The starting design was a nanobody that sat with all three CDRs and part of its framework against the target, an antitoxin Xre/MbcA/ParS-like toxin-binding domain-containing protein from Croceicoccus pelagius.

Target sequence: MLSANVAIGIRQVTRNFLYSPAELTDRLDLHFNEATVLKLNKLKTRALLSSIVDDLRVIVGDRSVVNWIRASNPSFEGRSAIEVMLGDAHGVERVQRYVKAVAINPW

Starting nanobody: QVQLVESGGGLVQAGGSLRLSCAASGRGFSPVKMGWFRQAQGKEREFVATIFWNVGRTYYTNSVKGRFTISRDDATNTVYLQMNSLKPEDTAIYYCAAKVLLTDPDTGEVPFVDYWGQGTQVTVSS

Every structure here was computed, as was every verdict on whether binding rose, fell or held; nothing was measured. Residues are numbered sequentially along each chain, without an antibody numbering scheme.

The target's tail, ending in Pro106 and Trp107, lay against the binder's Lys33, Phe37, Phe47, Thr50, Tyr59, Ala97 and Lys99. CDR2 reached the helical stretch at target Val58 and Ile59. From CDR3, Phe112 rested in a hydrophobic patch, and Val110 shared a backbone hydrogen bond with target Ser72. Each candidate was made from the best design so far, called the template, and compared with it. All substitutions were in the binder.

The first candidate carried G35Q, and its predicted affinity was far lower. Gly35 in CDR1 had only grazed target Trp107, and with glutamine the complex could not be modelled confidently. Glycine may leave room for the indole ring that a longer side chain would take away.

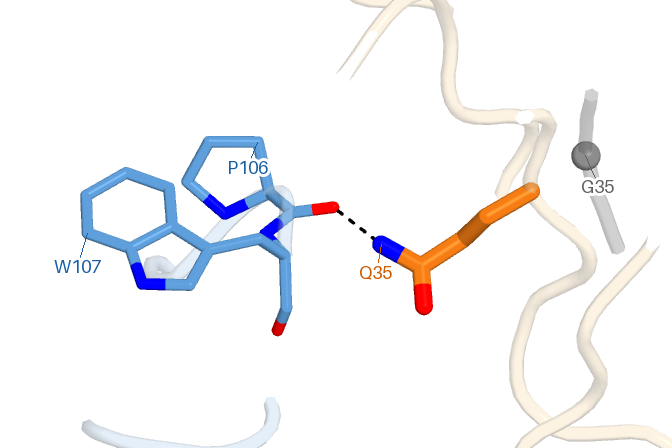
G35Q is shown near target Pro106 and Trp107, with the old side chain gray, the new one orange and target residues blue. Only one of the repeated predictions is pictured each time, with dashes for its possible hydrogen bonds; the text goes by what most predictions agree on, which may be fewer bonds.

With K33F/G35T/D114Y, the modelled interaction became much weaker. Lys33 had hydrogen-bonded to the backbone of target Val102 and Asn105, which phenylalanine's side chain cannot do. All three positions bordered target Trp107, but no reliable pose emerged, so the cause remained uncertain.

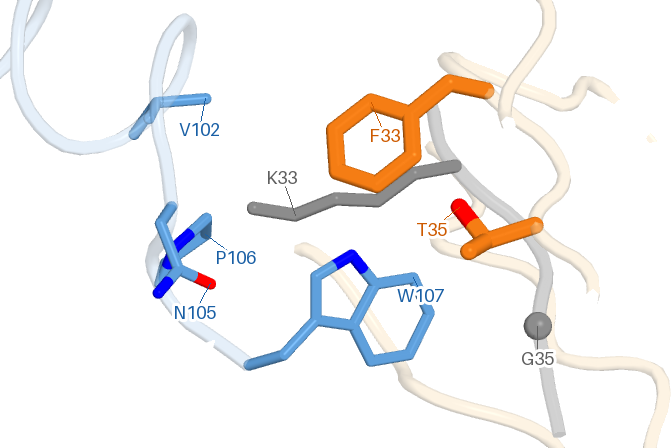
K33F and G35T are shown with target Val102, Asn105, Pro106 and Trp107.

The F112Y candidate was expected to be a weaker binder. Phe112 had nestled against target Ile59, Val60, Trp68, Tyr98 and Val102, whereas tyrosine only brushed Ile59, Tyr98 and Val102. The binder's Asn54 also lost its bond to the target's Val58 backbone. The added hydroxyl probably fitted poorly in so nonpolar a site.

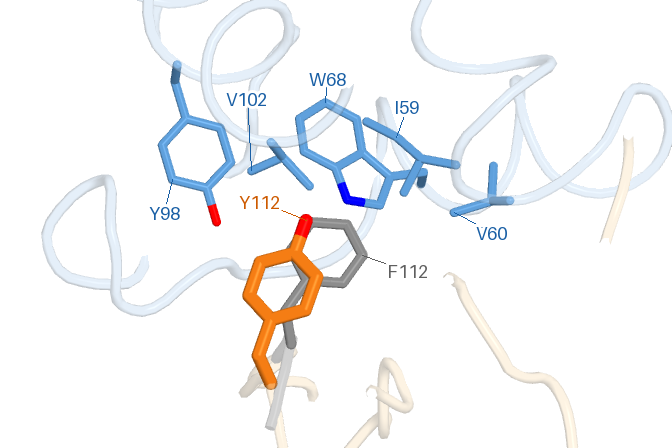
F112Y is shown among target Ile59, Val60, Trp68, Tyr98 and Val102.

For Y59Q/K99M, predicted affinity was higher, and this candidate became the template. In CDR2, Gln59 kept tyrosine's contact with target Pro106 and added a hydrogen bond to the backbone of target Ile104. In CDR3, Met99 lay against target Trp107 as lysine had, but without a charge to bury. The binder's Arg57 also gained a bond to the target's Ala103 backbone. Either substitution, or both, could have supplied the gain.

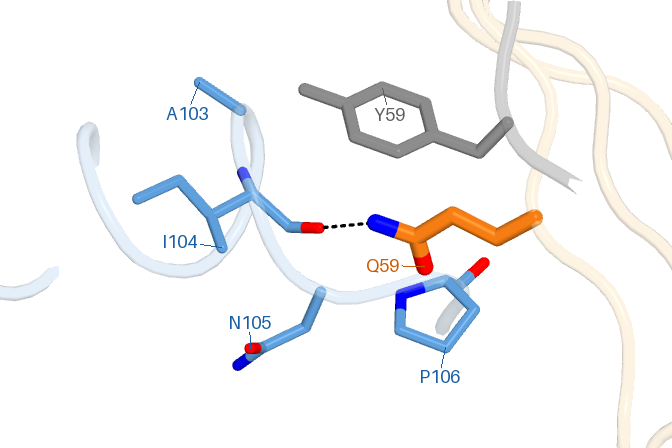
Y59Q is shown beside target Ala103, Ile104, Asn105 and Pro106.

Next came F52I, which strengthened the modelled interaction and was carried forward. Phenylalanine at this CDR2 position had leaned on target Ala103 and Ile104, while isoleucine met target Val58. Elsewhere, Lys33 traded contact with target Pro106 for Val102, and the binder's Pro111 reached target Trp68. A compact, branched side chain may have let the surfaces settle together more comfortably.

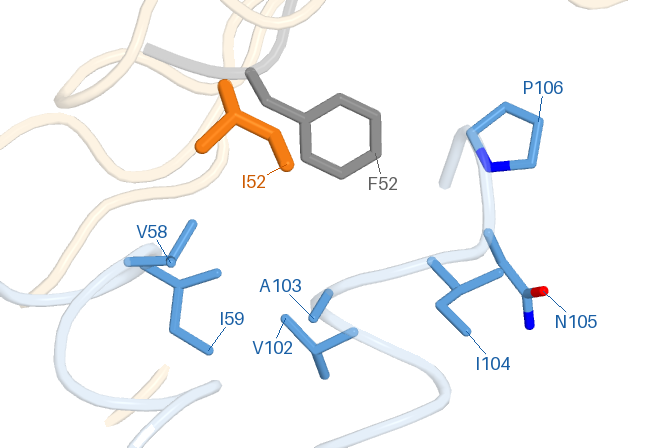
F52I is shown with target Val58, Ile59 and Val102 through Pro106.

N54V/M99L/F112L gave a candidate with much lower predicted affinity. Valine could not reproduce the hydrogen bonds from Asn54 to the backbone of target Val58 and Ile59. Leu112 retained only target Val102 from the phenylalanine's patch, while Leu99 still lay against target Trp107. The losses at 54 and 112 were the likelier causes, though neither was tested alone.

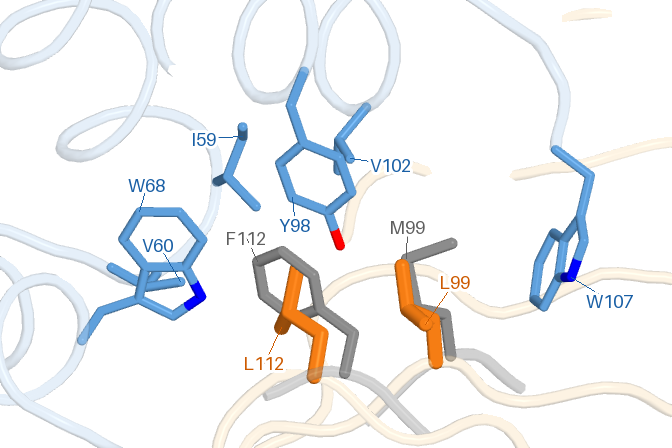
F112L and M99L are shown with target Ile59, Val60, Trp68, Tyr98, Val102 and Trp107.

The candidate with T50I/E109T/F112L was expected to bind far more weakly. Ile50 in CDR2 stayed against the target's tail but lacked threonine's hydroxyl and its bond to the backbone of target Pro106. Thr109 touched target Ala71, where glutamate had touched Asn67. Leu112 reached only target Tyr98 and Val102, suggesting again that leucine could not cover the aromatic ring's site.

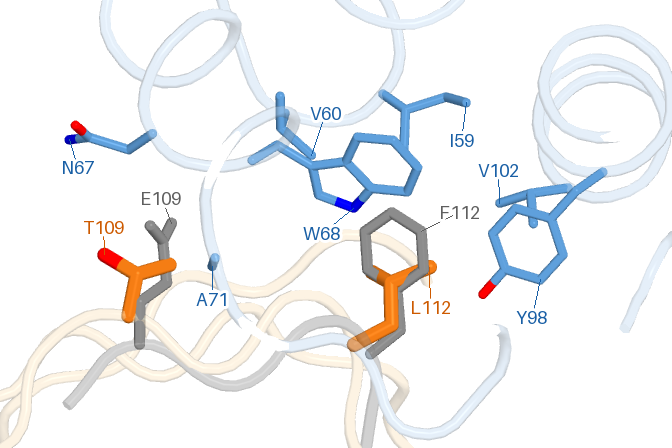
F112L and E109T are shown with target Ile59, Val60, Asn67, Trp68, Ala71, Tyr98 and Val102.

With E109Q, predicted affinity was essentially unchanged, and the template was kept. Glu109 in CDR3 had rested on target Asn67, and glutamine merely skimmed that residue and its neighbours. Neither the contact nor the negative charge appeared to matter much.

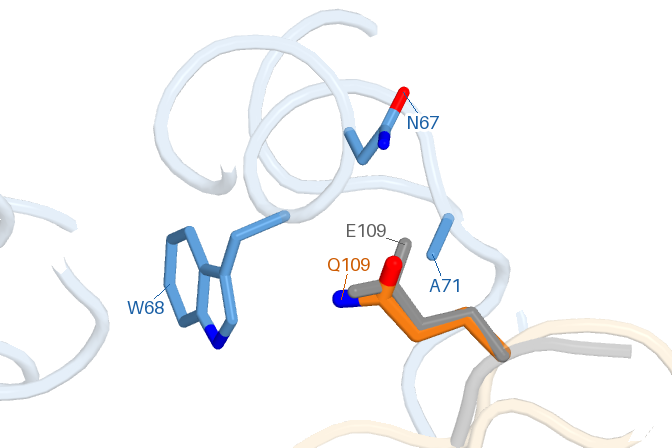
E109Q is shown near target Asn67, Trp68 and Ala71.

Under K33V/E109Q, the modelled interaction weakened sharply. No dependable pose was found, but since E109Q alone had been neutral on this template, the result pointed to K33V. Valine has neither lysine's reach nor its amino group, so it could not have kept the bonds to the backbone of target Val102 and Asn105.

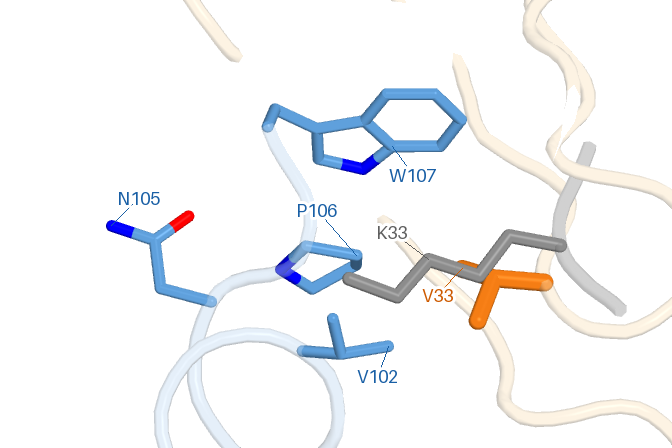
K33V is shown with target Val102, Asn105, Pro106 and Trp107.

S30K/P31I/P111S produced an expected stronger binder, which took over as the template. Neither Ser30 nor Pro31 in CDR1 had held steady contact with the target. Now the long Lys30 hydrogen-bonded to target Ser64 and the backbone of target Val60, while Ile31 just grazed target Ile59. In CDR3, Ser111 touched target Pro74, where proline had met Trp68, Ala71 and Asn73, and the binder's Glu109 gained a bond to target Ser72. The new hydrogen bonds plausibly helped, as might a more flexible backbone without the prolines, but no substitution could be credited individually.

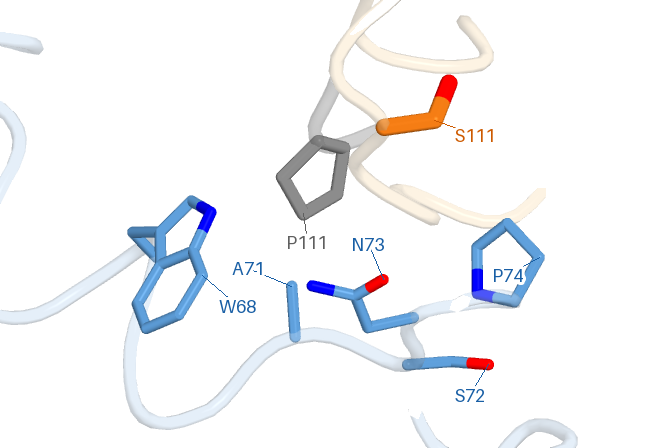
P111S is shown with target Trp68, Ala71, Ser72, Asn73 and Pro74.

Predicted affinity for K33Y/T50L was far lower. Tyr33 bonded to the backbone of target Val102 and Ala103, where lysine had bonded to Val102 and Asn105. Leu50 gave up the hydrogen bond to target Pro106 and made only glancing contacts. The binder's Lys30, Arg57 and Gln59 each lost a bond too, suggesting that the bulkier pair had shifted the whole fit.

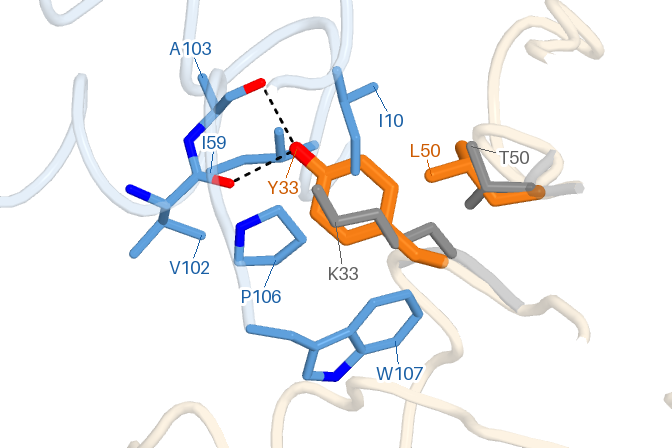
K33Y and T50L are shown with target Ile10, Ile59, Val102, Ala103, Pro106 and Trp107, the old binder laid onto the new pose.

The T50S/N54Y/D114L candidate was expected to be a much weaker binder. Ser50, despite its hydroxyl, lost the bond to target Pro106. Tyr54 lay across target Ile59, Val60 and Gly61 without asparagine's backbone bonds. Leu114 still touched target Trp107 but could not hydrogen-bond to it as Asp114 did in this template. Bonds from the binder's Arg57 and Gln59 vanished as well. Nonpolar contact apparently did not make up for the lost polar network.

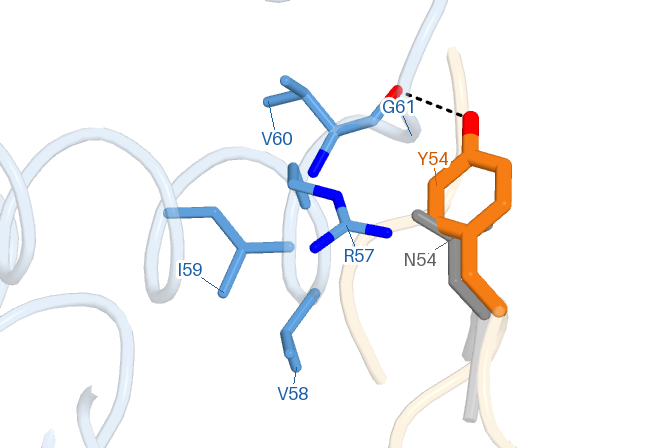
N54Y is shown along target Arg57, Val58, Ile59, Val60 and Gly61.

E109Q, made on the current template, left the modelled interaction about the same and was not adopted. Glutamine reproduced glutamate's hydrogen bond to target Ser72 and its contacts with target Ser72 and Pro74. An amide can bond to a serine much as a carboxylate can, so the charge again seemed dispensable.

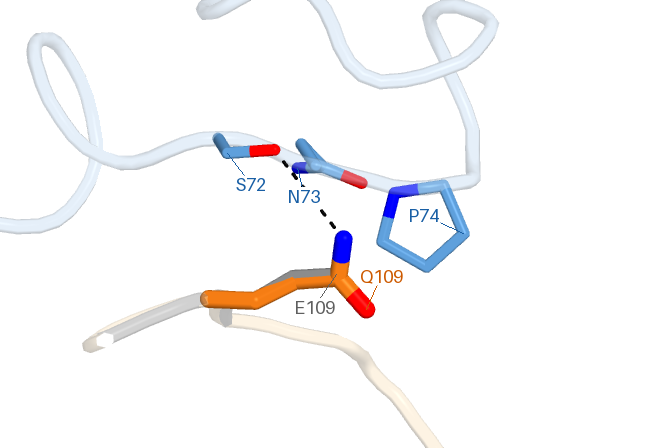
E109Q is shown beside target Ser72, Asn73 and Pro74.

With T50L/E109Y/S111G, predicted affinity fell a long way. Leu50 touched the target's tail without bonding to Pro106. Tyr109 stayed against target Ser72 and Pro74 but lost the hydrogen bond, and Gly111, having no side chain, let go of target Pro74. Two separate parts of the interface had loosened, and their shares in the outcome could not be told apart.

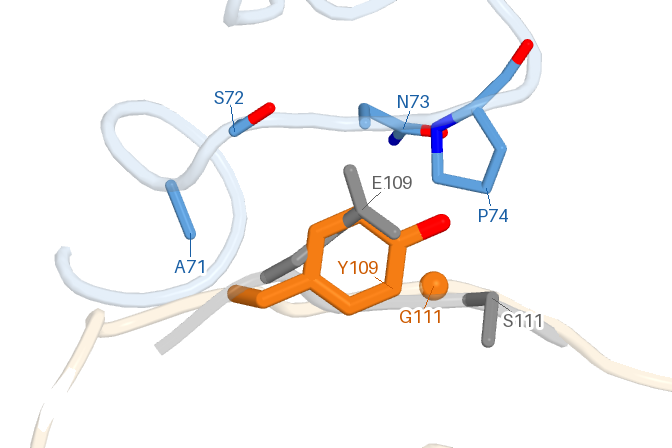
E109Y and S111G are shown with target Ala71, Ser72, Asn73 and Pro74.

For Q59Y/M99K/V110T, the modelled interaction was weaker. The first two substitutions restored starting residues: Tyr59 lost glutamine's hold on target Ile104 and Pro106, while Lys99 remained against target Trp107. The binder's Arg57 lost its bond to target Ala103. Thr110 kept the backbone bond to target Ser72 and contact with Ala71, but not valine's contacts with Trp68 and Asn73. This agreed with the earlier gain from Y59Q/K99M, although the more polar Thr110 may also have contributed.

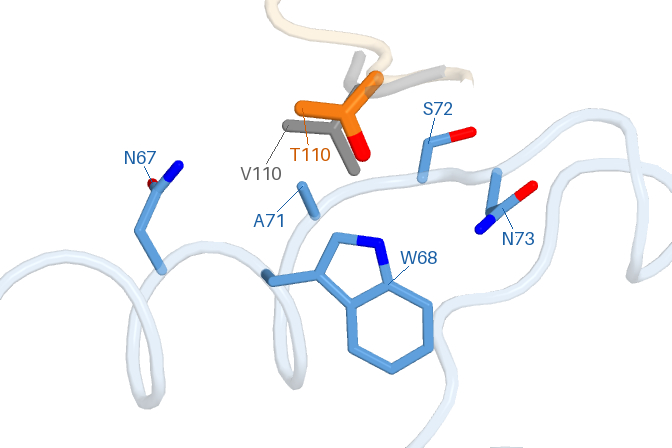
V110T is shown with target Asn67, Trp68, Ala71, Ser72 and Asn73.

The I52R candidate had lower predicted affinity. Arginine gave up isoleucine's contact with target Val58 and hydrogen-bonded to the backbone of target Ala103, Ile104 and Asn105. Meanwhile the binder's Arg57 and Gln59 lost their own bonds to that stretch. The new bonds therefore seemed largely to displace existing ones, at the price of a hydrophobic contact.

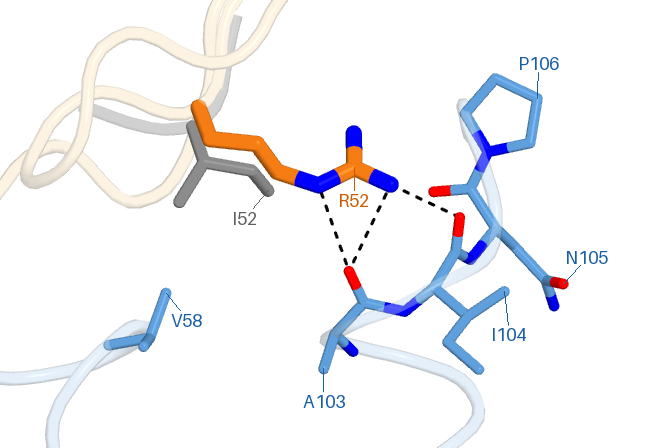
I52R is shown with target Val58, Ala103, Ile104, Asn105 and Pro106.

V110L/F112W/D114I yielded a candidate expected to bind much more weakly. No trustworthy pose was obtained, so contacts could not explain the result. The larger side chains at 110 and 112 may have crowded the surface around target Trp68, and isoleucine could not have kept Asp114's hydrogen bond to target Trp107.

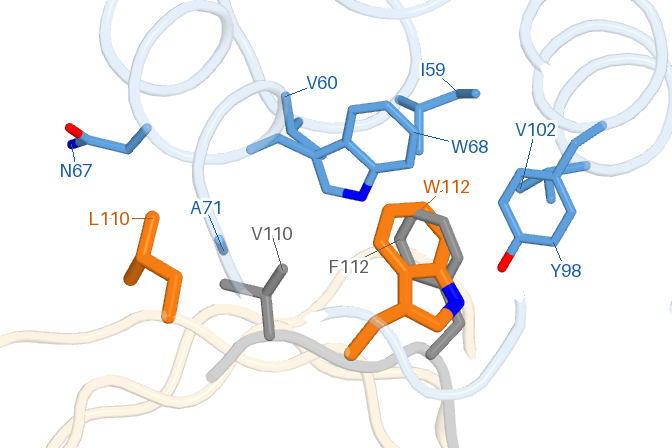
F112W and V110L are shown with target Ile59, Val60, Asn67, Trp68, Ala71, Tyr98 and Val102.

The best design overall carried S30K/P31I/F52I/Y59Q/K99M/P111S. Its predicted affinity was far higher than that of the starting design, and its interface was modelled with confidence.

Final nanobody: QVQLVESGGGLVQAGGSLRLSCAASGRGFKIVKMGWFRQAQGKEREFVATIIWNVGRTQYTNSVKGRFTISRDDATNTVYLQMNSLKPEDTAIYYCAAMVLLTDPDTGEVSFVDYWGQGTQVTVSS

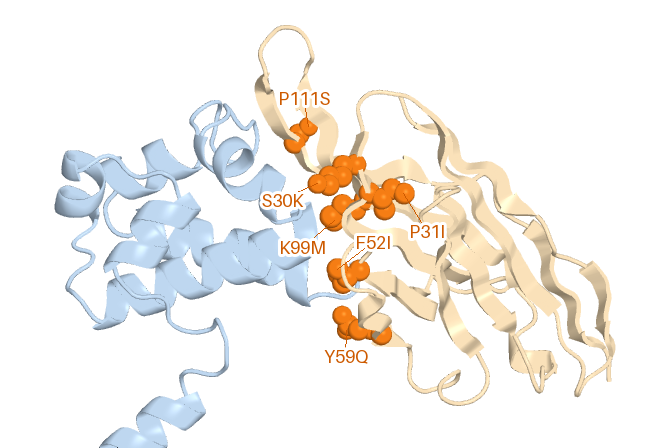
The whole final complex is shown with the target pale blue, the binder pale orange and the side chains that differ from the start as orange spheres.

The predictions favored a binder that cradled the target's terminal Pro106 and Trp107 with Phe37, Phe47, Ala97 and Met99, keeping glycine at 35. Around that cradle, they favored polar side chains able to reach the target's exposed backbone: Lys33 to Val102 and Asn105, Thr50 to Pro106, Arg57 to Ala103 and Gln59 to Ile104. The same theme held along target Val58 to Val60, with the binder's Asn54 and Lys30, while Asp114 bonded to target Trp107. Several of these preferences rested on combined substitutions and were correspondingly less certain.

The favored hydrophobic residues were closely sized: phenylalanine at 112 for the patch around target Trp68 and Tyr98, isoleucine at 52 against target Val58, and valine at 110 beside the target's Ser72 loop. Position 109 accepted either glutamate or glutamine. The predictions argued against enlarging Gly35, changing the size or polarity of Phe112, exchanging hydrogen-bonding side chains for hydrophobic bulk, and adding a donor that competed for backbone groups the binder already held.